Designing a minibinder against a Rieske domain protein

The target was a Rieske domain-containing protein from a Bacteroidota bacterium, possibly one domain of a longer chain.

Target sequence: MKNPIKLALAFIAACSLSTACKKENQGVPYVPVNITMYVTDPQFVNLNAVGGWVYITGGYRGILLYRKSQTEFAAYERACTFDPENTDEYVKMDANNIEAVDSHCGSRFLITDGSVTQGPAGVPLKTYQTHFDGTVLTIYN

The site combined short strands and loops. It took in the region from Ala49 to Gly52, a strand from Tyr66 to Ser69, a stretch from Asn96 to Glu99, and residues between Leu110 and Thr117. Facing it were the second and third helices of a 77-residue minibinder.

Starting binder: VIEELEKKLNILQKRAESGENPEELIIQVMELFMMIHKYRRAMRRSGQGNEREMRQLQSIYKQAIRLFVIVQEKQNQ

Nothing was tested at the bench: all structures and binding effects came from computation. Each round mutated the best design so far, the baseline, and was compared with it.

Round 1. Binder Phe68 to Leu was predicted to be tolerated, with little change in binding. From helix 3, the phenyl ring had rested against target Asn97 and Ile98, while the smaller leucine reached only Ile98. Nearby contacts were both gained and lost, perhaps balancing out. The starting design remained the baseline.

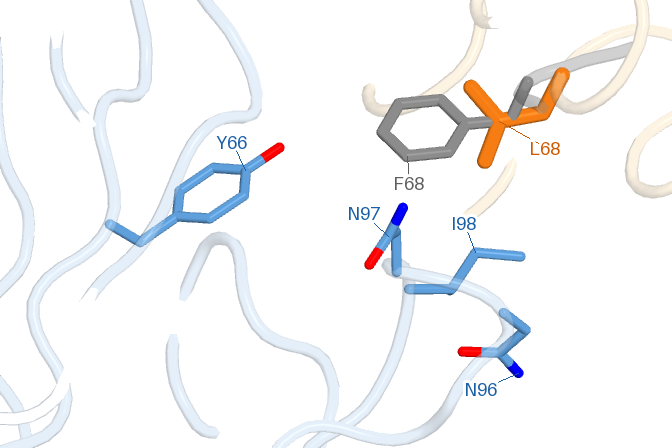
Phe68 to Leu, with the old side chain gray, the new one orange, and target residues including Asn97 and Ile98 blue. The close-ups each come from a single predicted structure, whose polar contacts are dashed; the description keeps to bonds found in a majority of the models.

Round 2. With binder Met30 to Ala and Gln72 to Ala, predicted binding was far weaker. Met30, on helix 2, had lain against target Val50, Tyr66 and Thr112. Gln72, on helix 3, had hydrogen-bonded to Asn97 and the Gly51 backbone. Alanine offers neither that reach nor side-chain hydrogen bonds, and the binder could no longer be placed reliably. The pair was dropped, with the cost of each unresolved.

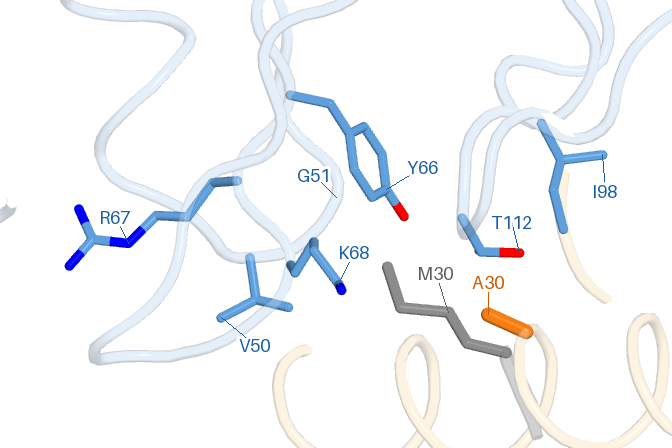
Met30 to Ala, near target Val50, Tyr66 and Thr112.

Round 3. Changing binder Gln75 to Ile was predicted to be damaging. The glutamine, near the end of helix 3, had touched target Ala49. The variant had no dependable bound arrangement, so one could only suspect that a stiff, branched, nonpolar side chain suited this spot poorly. Gln75 stayed.

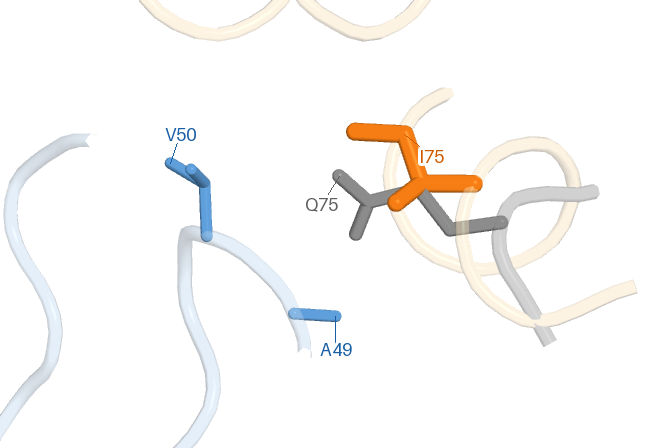
Gln75 to Ile, beside target Ala49 and Val50.

Round 4. Binder Gln72 to Tyr came with Glu73 to Arg, and predicted affinity rose. Tyr72 gave up the glutamine's hydrogen bonds and instead lay against target Gly51 and Asn97, while binder Val69 gained contact with target Asn96. Glycine leaves room for a flat ring to approach the backbone, which may have helped. Position 73 had no lasting contact before or after, but its charge reversal could still have mattered. Both mutations entered the new baseline.

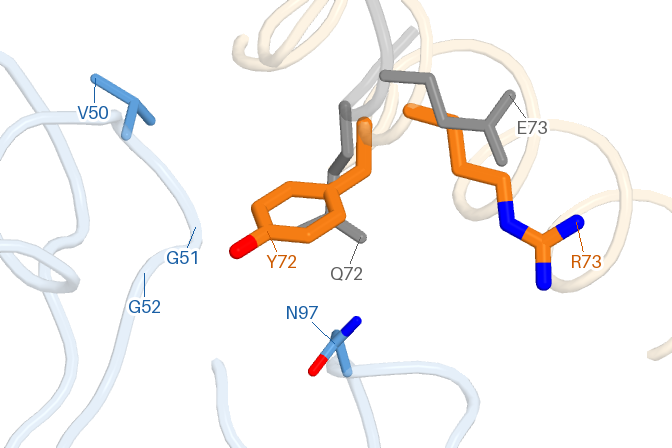
Gln72 to Tyr and Glu73 to Arg, with target Gly51 and Asn97.

Round 5. Binder Tyr61 to Phe plus Ile65 to Tyr made the design much less likely to bind, by the model. On helix 3, Tyr61 had hydrogen-bonded to target Glu99 and touched Thr117, and Ile65 had met Asn96. No trustworthy complex emerged for the variant. Losing the hydroxyl at 61, crowding at 65, or both could have been responsible, and neither change was kept.

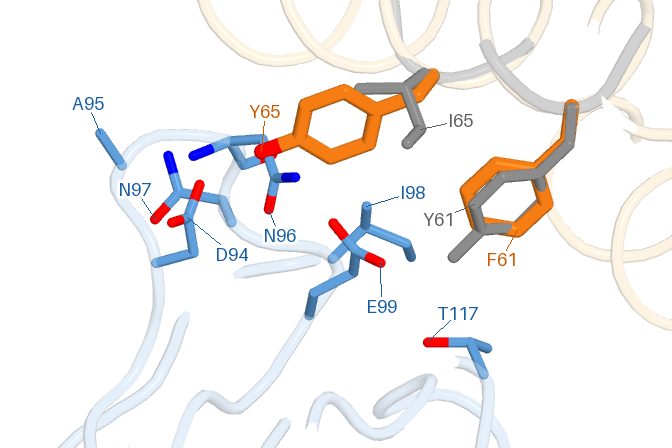
Tyr61 to Phe and Ile65 to Tyr, laid onto the earlier design's pose, near target Asn96, Glu99 and Thr117.

Round 6. Binder Val69 to Gln and Gln75 to Arg left predicted affinity about level. Gln69 still touched target Asn96, and Arg75 preserved both the Ala49 contact and the hydrogen bond that Gln75 made to the Val50 backbone in this baseline. Arginine, like glutamine, is a flexible hydrogen-bond donor, which could explain the easy exchange. Binder Tyr72 lost touch with target Gly51, and the baseline was unchanged.

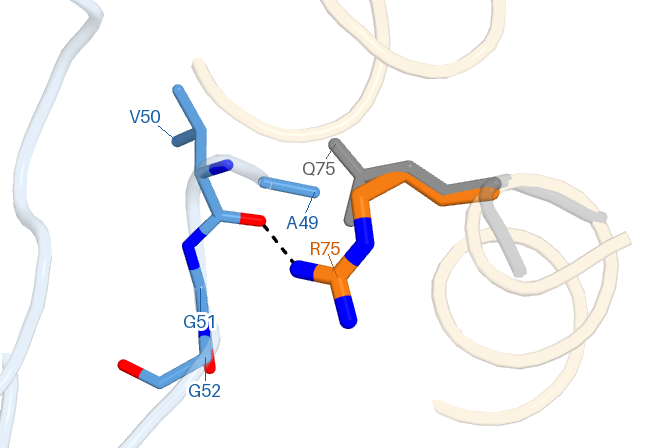
Gln75 to Arg, with the old binder laid onto the new pose, beside target Ala49 and Val50.

Round 7. Binder His37 to Tyr was predicted to diminish binding. The histidine, on helix 2, had touched target Ser115. Tyrosine kept that contact and also reached Asp113, while binder Met34 lost its own contact with Asp113. The larger ring may have displaced its neighbor without adding much. His37 was retained.

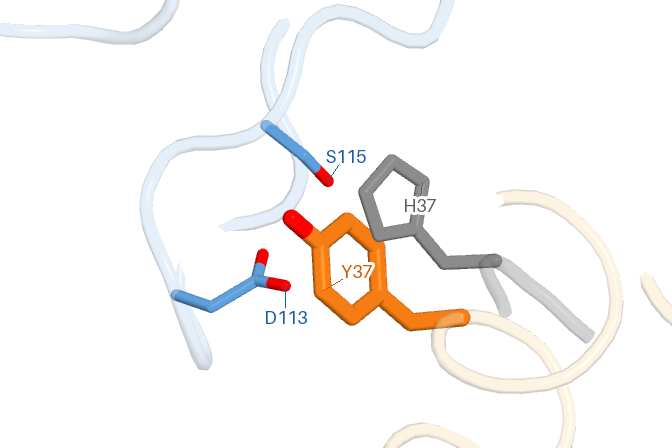
His37 to Tyr, with target Asp113 and Ser115.

Round 8. For binder Phe33 to Leu, predicted binding was far stronger. On helix 2, the phenylalanine had spanned target Ile98 and Leu110, whereas leucine touched only Ile98. Binder His37, a turn along the helix, now settled against target Leu110 and Thr117 and hydrogen-bonded to the Val116 backbone, trading close packing with Ser115 for these contacts. Binder Tyr61 lost its packing with target Glu99 but still hydrogen-bonded to it. The smaller hydrophobic side chain seemed to have made room for the histidine. This became the baseline.

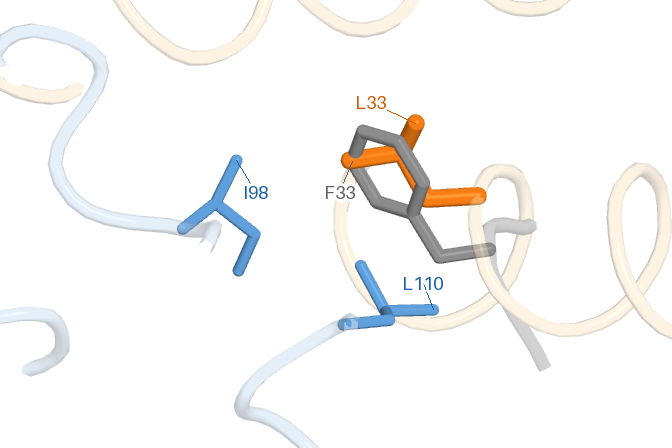
Phe33 to Leu, facing target Ile98 and Leu110.

Round 9. When binder Val1 to Met was combined with His37 to Tyr, predicted affinity fell sharply. Neither residue at position 1, the binder's free end, made steady contact with the target. Tyr37 kept the hydrogen bond to the target's Val116 backbone but lost the histidine's Leu110 contact and its hydrogen bond to Ser115. Given round 7, tyrosine was the likelier cause, though it was not isolated on this baseline. Both were discarded.

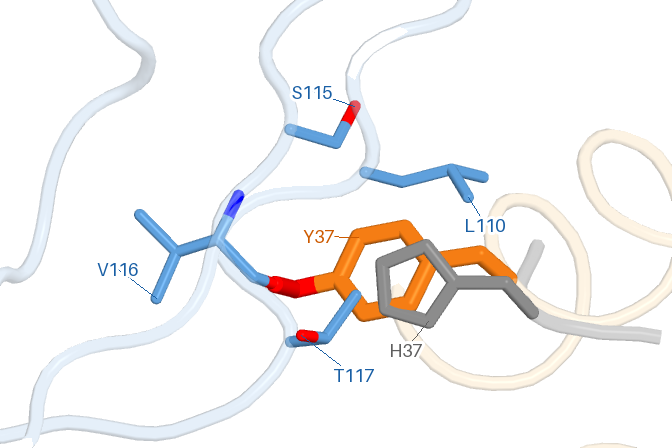
His37 to Tyr, among target Leu110, Ser115, Val116 and Thr117.

Round 10. Binder Met34 to Lys together with His37 to Tyr was predicted to be highly damaging. Met34, on helix 2, had covered target Thr112 and Asp113. Lysine retained only Thr112, forming no salt bridge with the aspartate. Tyr37 lay along target Ser115, Val116 and Thr117 without the histidine's hydrogen bonds, and binder Met30 lost target Val50. Either mutation could have contributed, and the baseline stood.

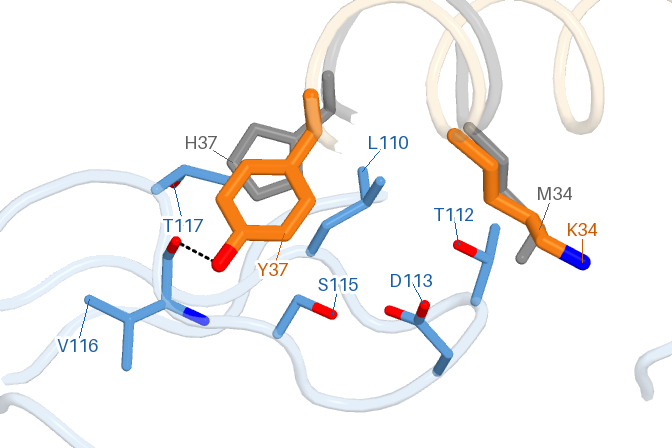
Met34 to Lys and His37 to Tyr, near target Thr112, Asp113, Ser115 and Val116.

Round 11. Pairing binder Met30 to Gly with His37 to Tyr was predicted to diminish binding greatly. Met30 had been nestled among target Val50, Tyr66, Lys68 and Thr112, and His37 had been hydrogen-bonded to Ser115 and Val116. With both altered, the binder's position became uncertain, plausibly because helix 2 had lost its hold at both ends of the site. The pair was set aside.

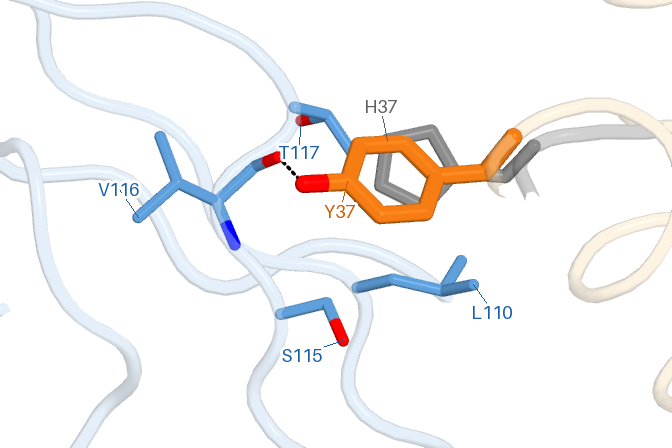
His37 to Tyr, with target Leu110 and Ser115 through Thr117.

Round 12. Binder Met30 to Gly alone gave weaker predicted binding, though the drop was smaller than in round 11. Glycine only grazed target Thr112, leaving the methionine's other partners unattended. New contacts from binder Glu23 to target Val50 and Gln70 did not make up the loss. Missing hydrophobic bulk was a likely reason, and glycine also tends to loosen helices. Met30 stayed.

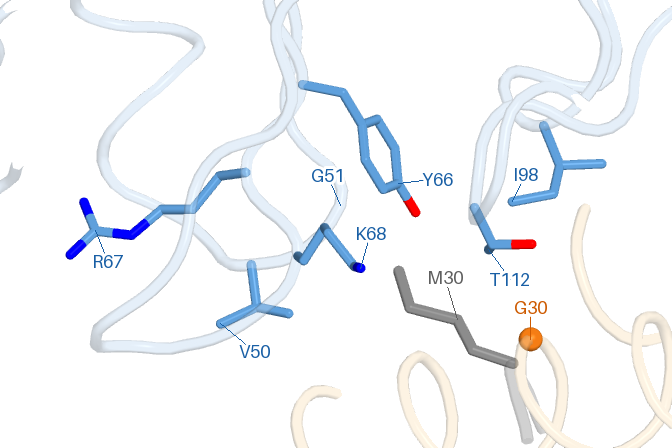
Met30 to Gly, amid target Val50, Tyr66, Lys68 and Thr112.

Round 13. With binder Met34 to Lys and Tyr61 to Arg, the design was far less likely to bind, by the model. Lys34 again kept target Thr112 and lost Asp113. Arg61 replaced the tyrosine's hydrogen bond to target Glu99 with a salt bridge, but binder Ile65 lost contact with that glutamate. An exposed salt bridge competes with water and may have repaid little of what was lost. Neither mutation was adopted.

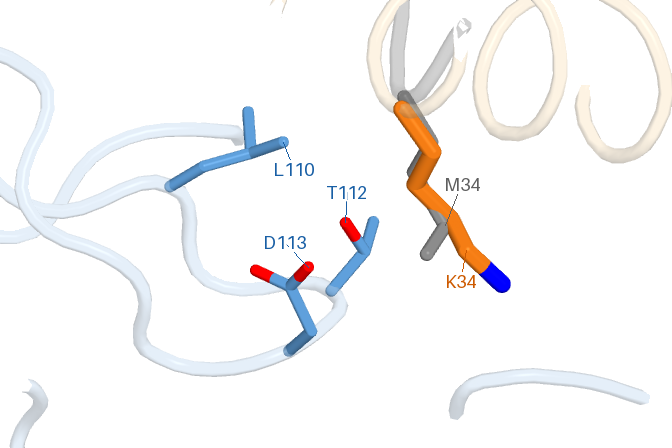
Met34 to Lys, beside target Leu110, Thr112 and Asp113.

Round 14. Predicted affinity fell with binder Gln75 to Tyr. The tyrosine preserved the contact with target Ala49 and the hydrogen bond to the Val50 backbone, and added packing against Val50. Elsewhere, binder Met34 lost target Asp113 while other contacts appeared. These shifts did not clearly explain the decline, although the isoleucine and arginine variants also hinted that a flexible polar side chain fitted best here. The baseline held.

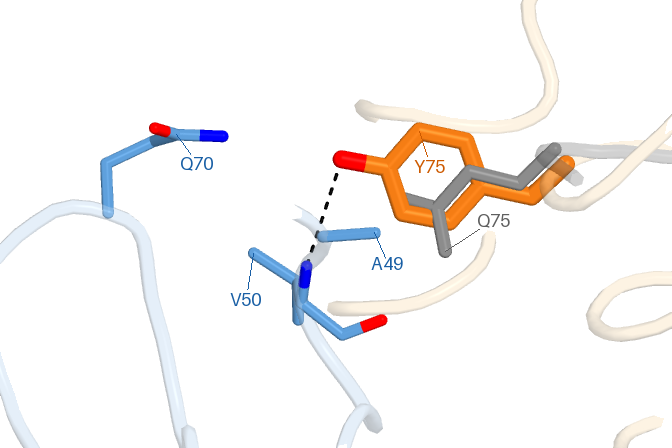
Gln75 to Tyr, with target Ala49, Val50 and Gln70.

Round 15. Binder Met34 to Lys with Met35 to Ala was predicted to be damaging. Lys34 only brushed target Leu110 and Thr112, where methionine had rested firmly against Thr112 and Asp113. Position 35 had no persistent target contact in either form. That pointed toward the lysine, whose charged tip prefers water, although an effect of Ala35 on the binder's fold could not be excluded. Both methionines remained.

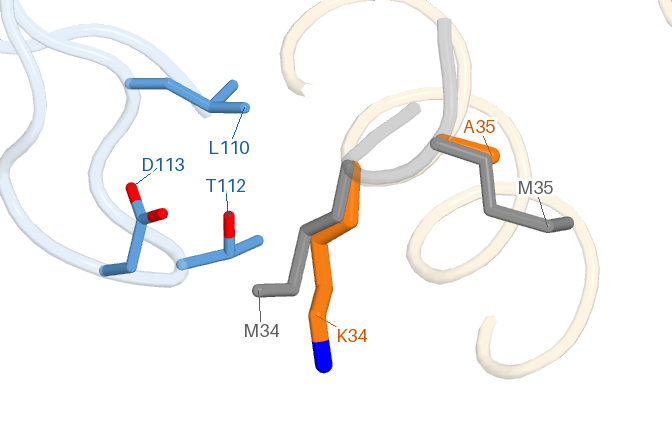
Met34 to Lys and Met35 to Ala, near target Leu110, Thr112 and Asp113.

Round 16. On its own, binder Tyr61 to Arg weakened predicted binding. The salt bridge to target Glu99 again replaced the hydrogen bond, but the arginine also lay near target Arg108, where like charges may have repelled. Binder His37, Ile65 and Gln75 lost contact with target Leu110, Glu99 and Ala49, respectively. The decline was milder than in round 13, suggesting that Lys34 had added a cost there. Tyr61 was kept.

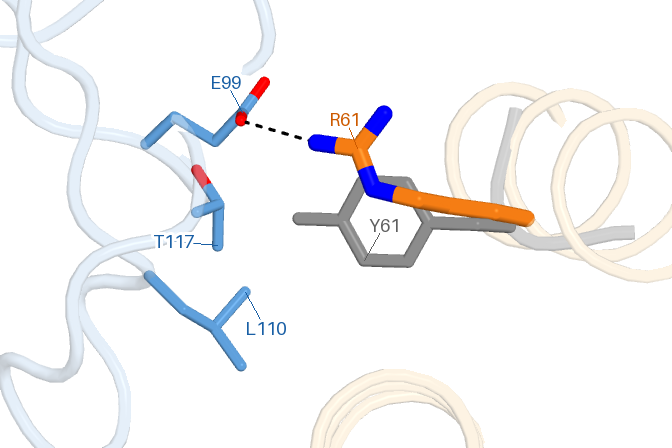
Tyr61 to Arg, with target Glu99, Leu110 and Thr117.

The best design overall came from round 8 and carried Phe33 to Leu, Gln72 to Tyr and Glu73 to Arg. Its interface was modelled with confidence, and its predicted binding was far stronger than that of the starting design.

Final binder: VIEELEKKLNILQKRAESGENPEELIIQVMELLMMIHKYRRAMRRSGQGNEREMRQLQSIYKQAIRLFVIVYRKQNQ

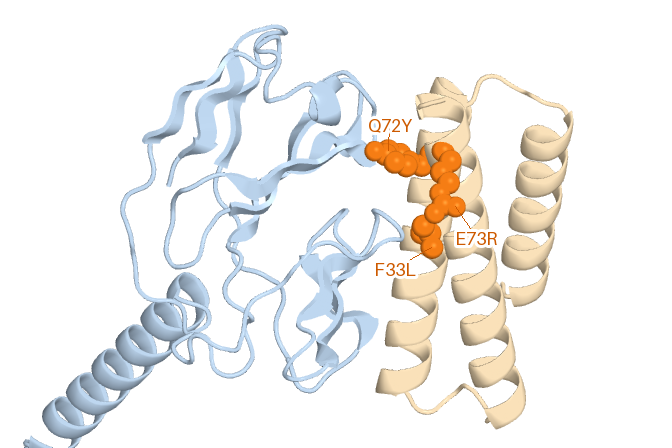
The whole final complex, with the target pale blue, the binder pale orange, and side chains that differ from the start as orange spheres.

On the binder's helix 2, the predictions favored well-sized hydrophobic side chains: Met30 among target Val50, Tyr66, Lys68 and Thr112, Met34 over Thr112 and Asp113, and leucine rather than phenylalanine at 33, against Ile98. Beside them, they favored the compact, polar His37, hydrogen-bonded to target Ser115 and the Val116 backbone.

On helix 3, they favored an uncharged hydrogen-bond donor, Tyr61, toward target Glu99, and Tyr72 against Gly51 and Asn97, although the latter was only tried alongside Arg73. Position 68 accepted either phenylalanine or leucine against target Ile98. Position 75 suited a flexible polar residue able to reach the target's Val50 backbone.

The predictions argued against stripping the side chain from binder position 30, tyrosine at 37, arginine at 61, isoleucine or tyrosine at 75, and probably lysine at 34. On this surface, a larger ring or an opposite charge appeared to matter less than a side chain that fitted and let its neighbors make their contacts.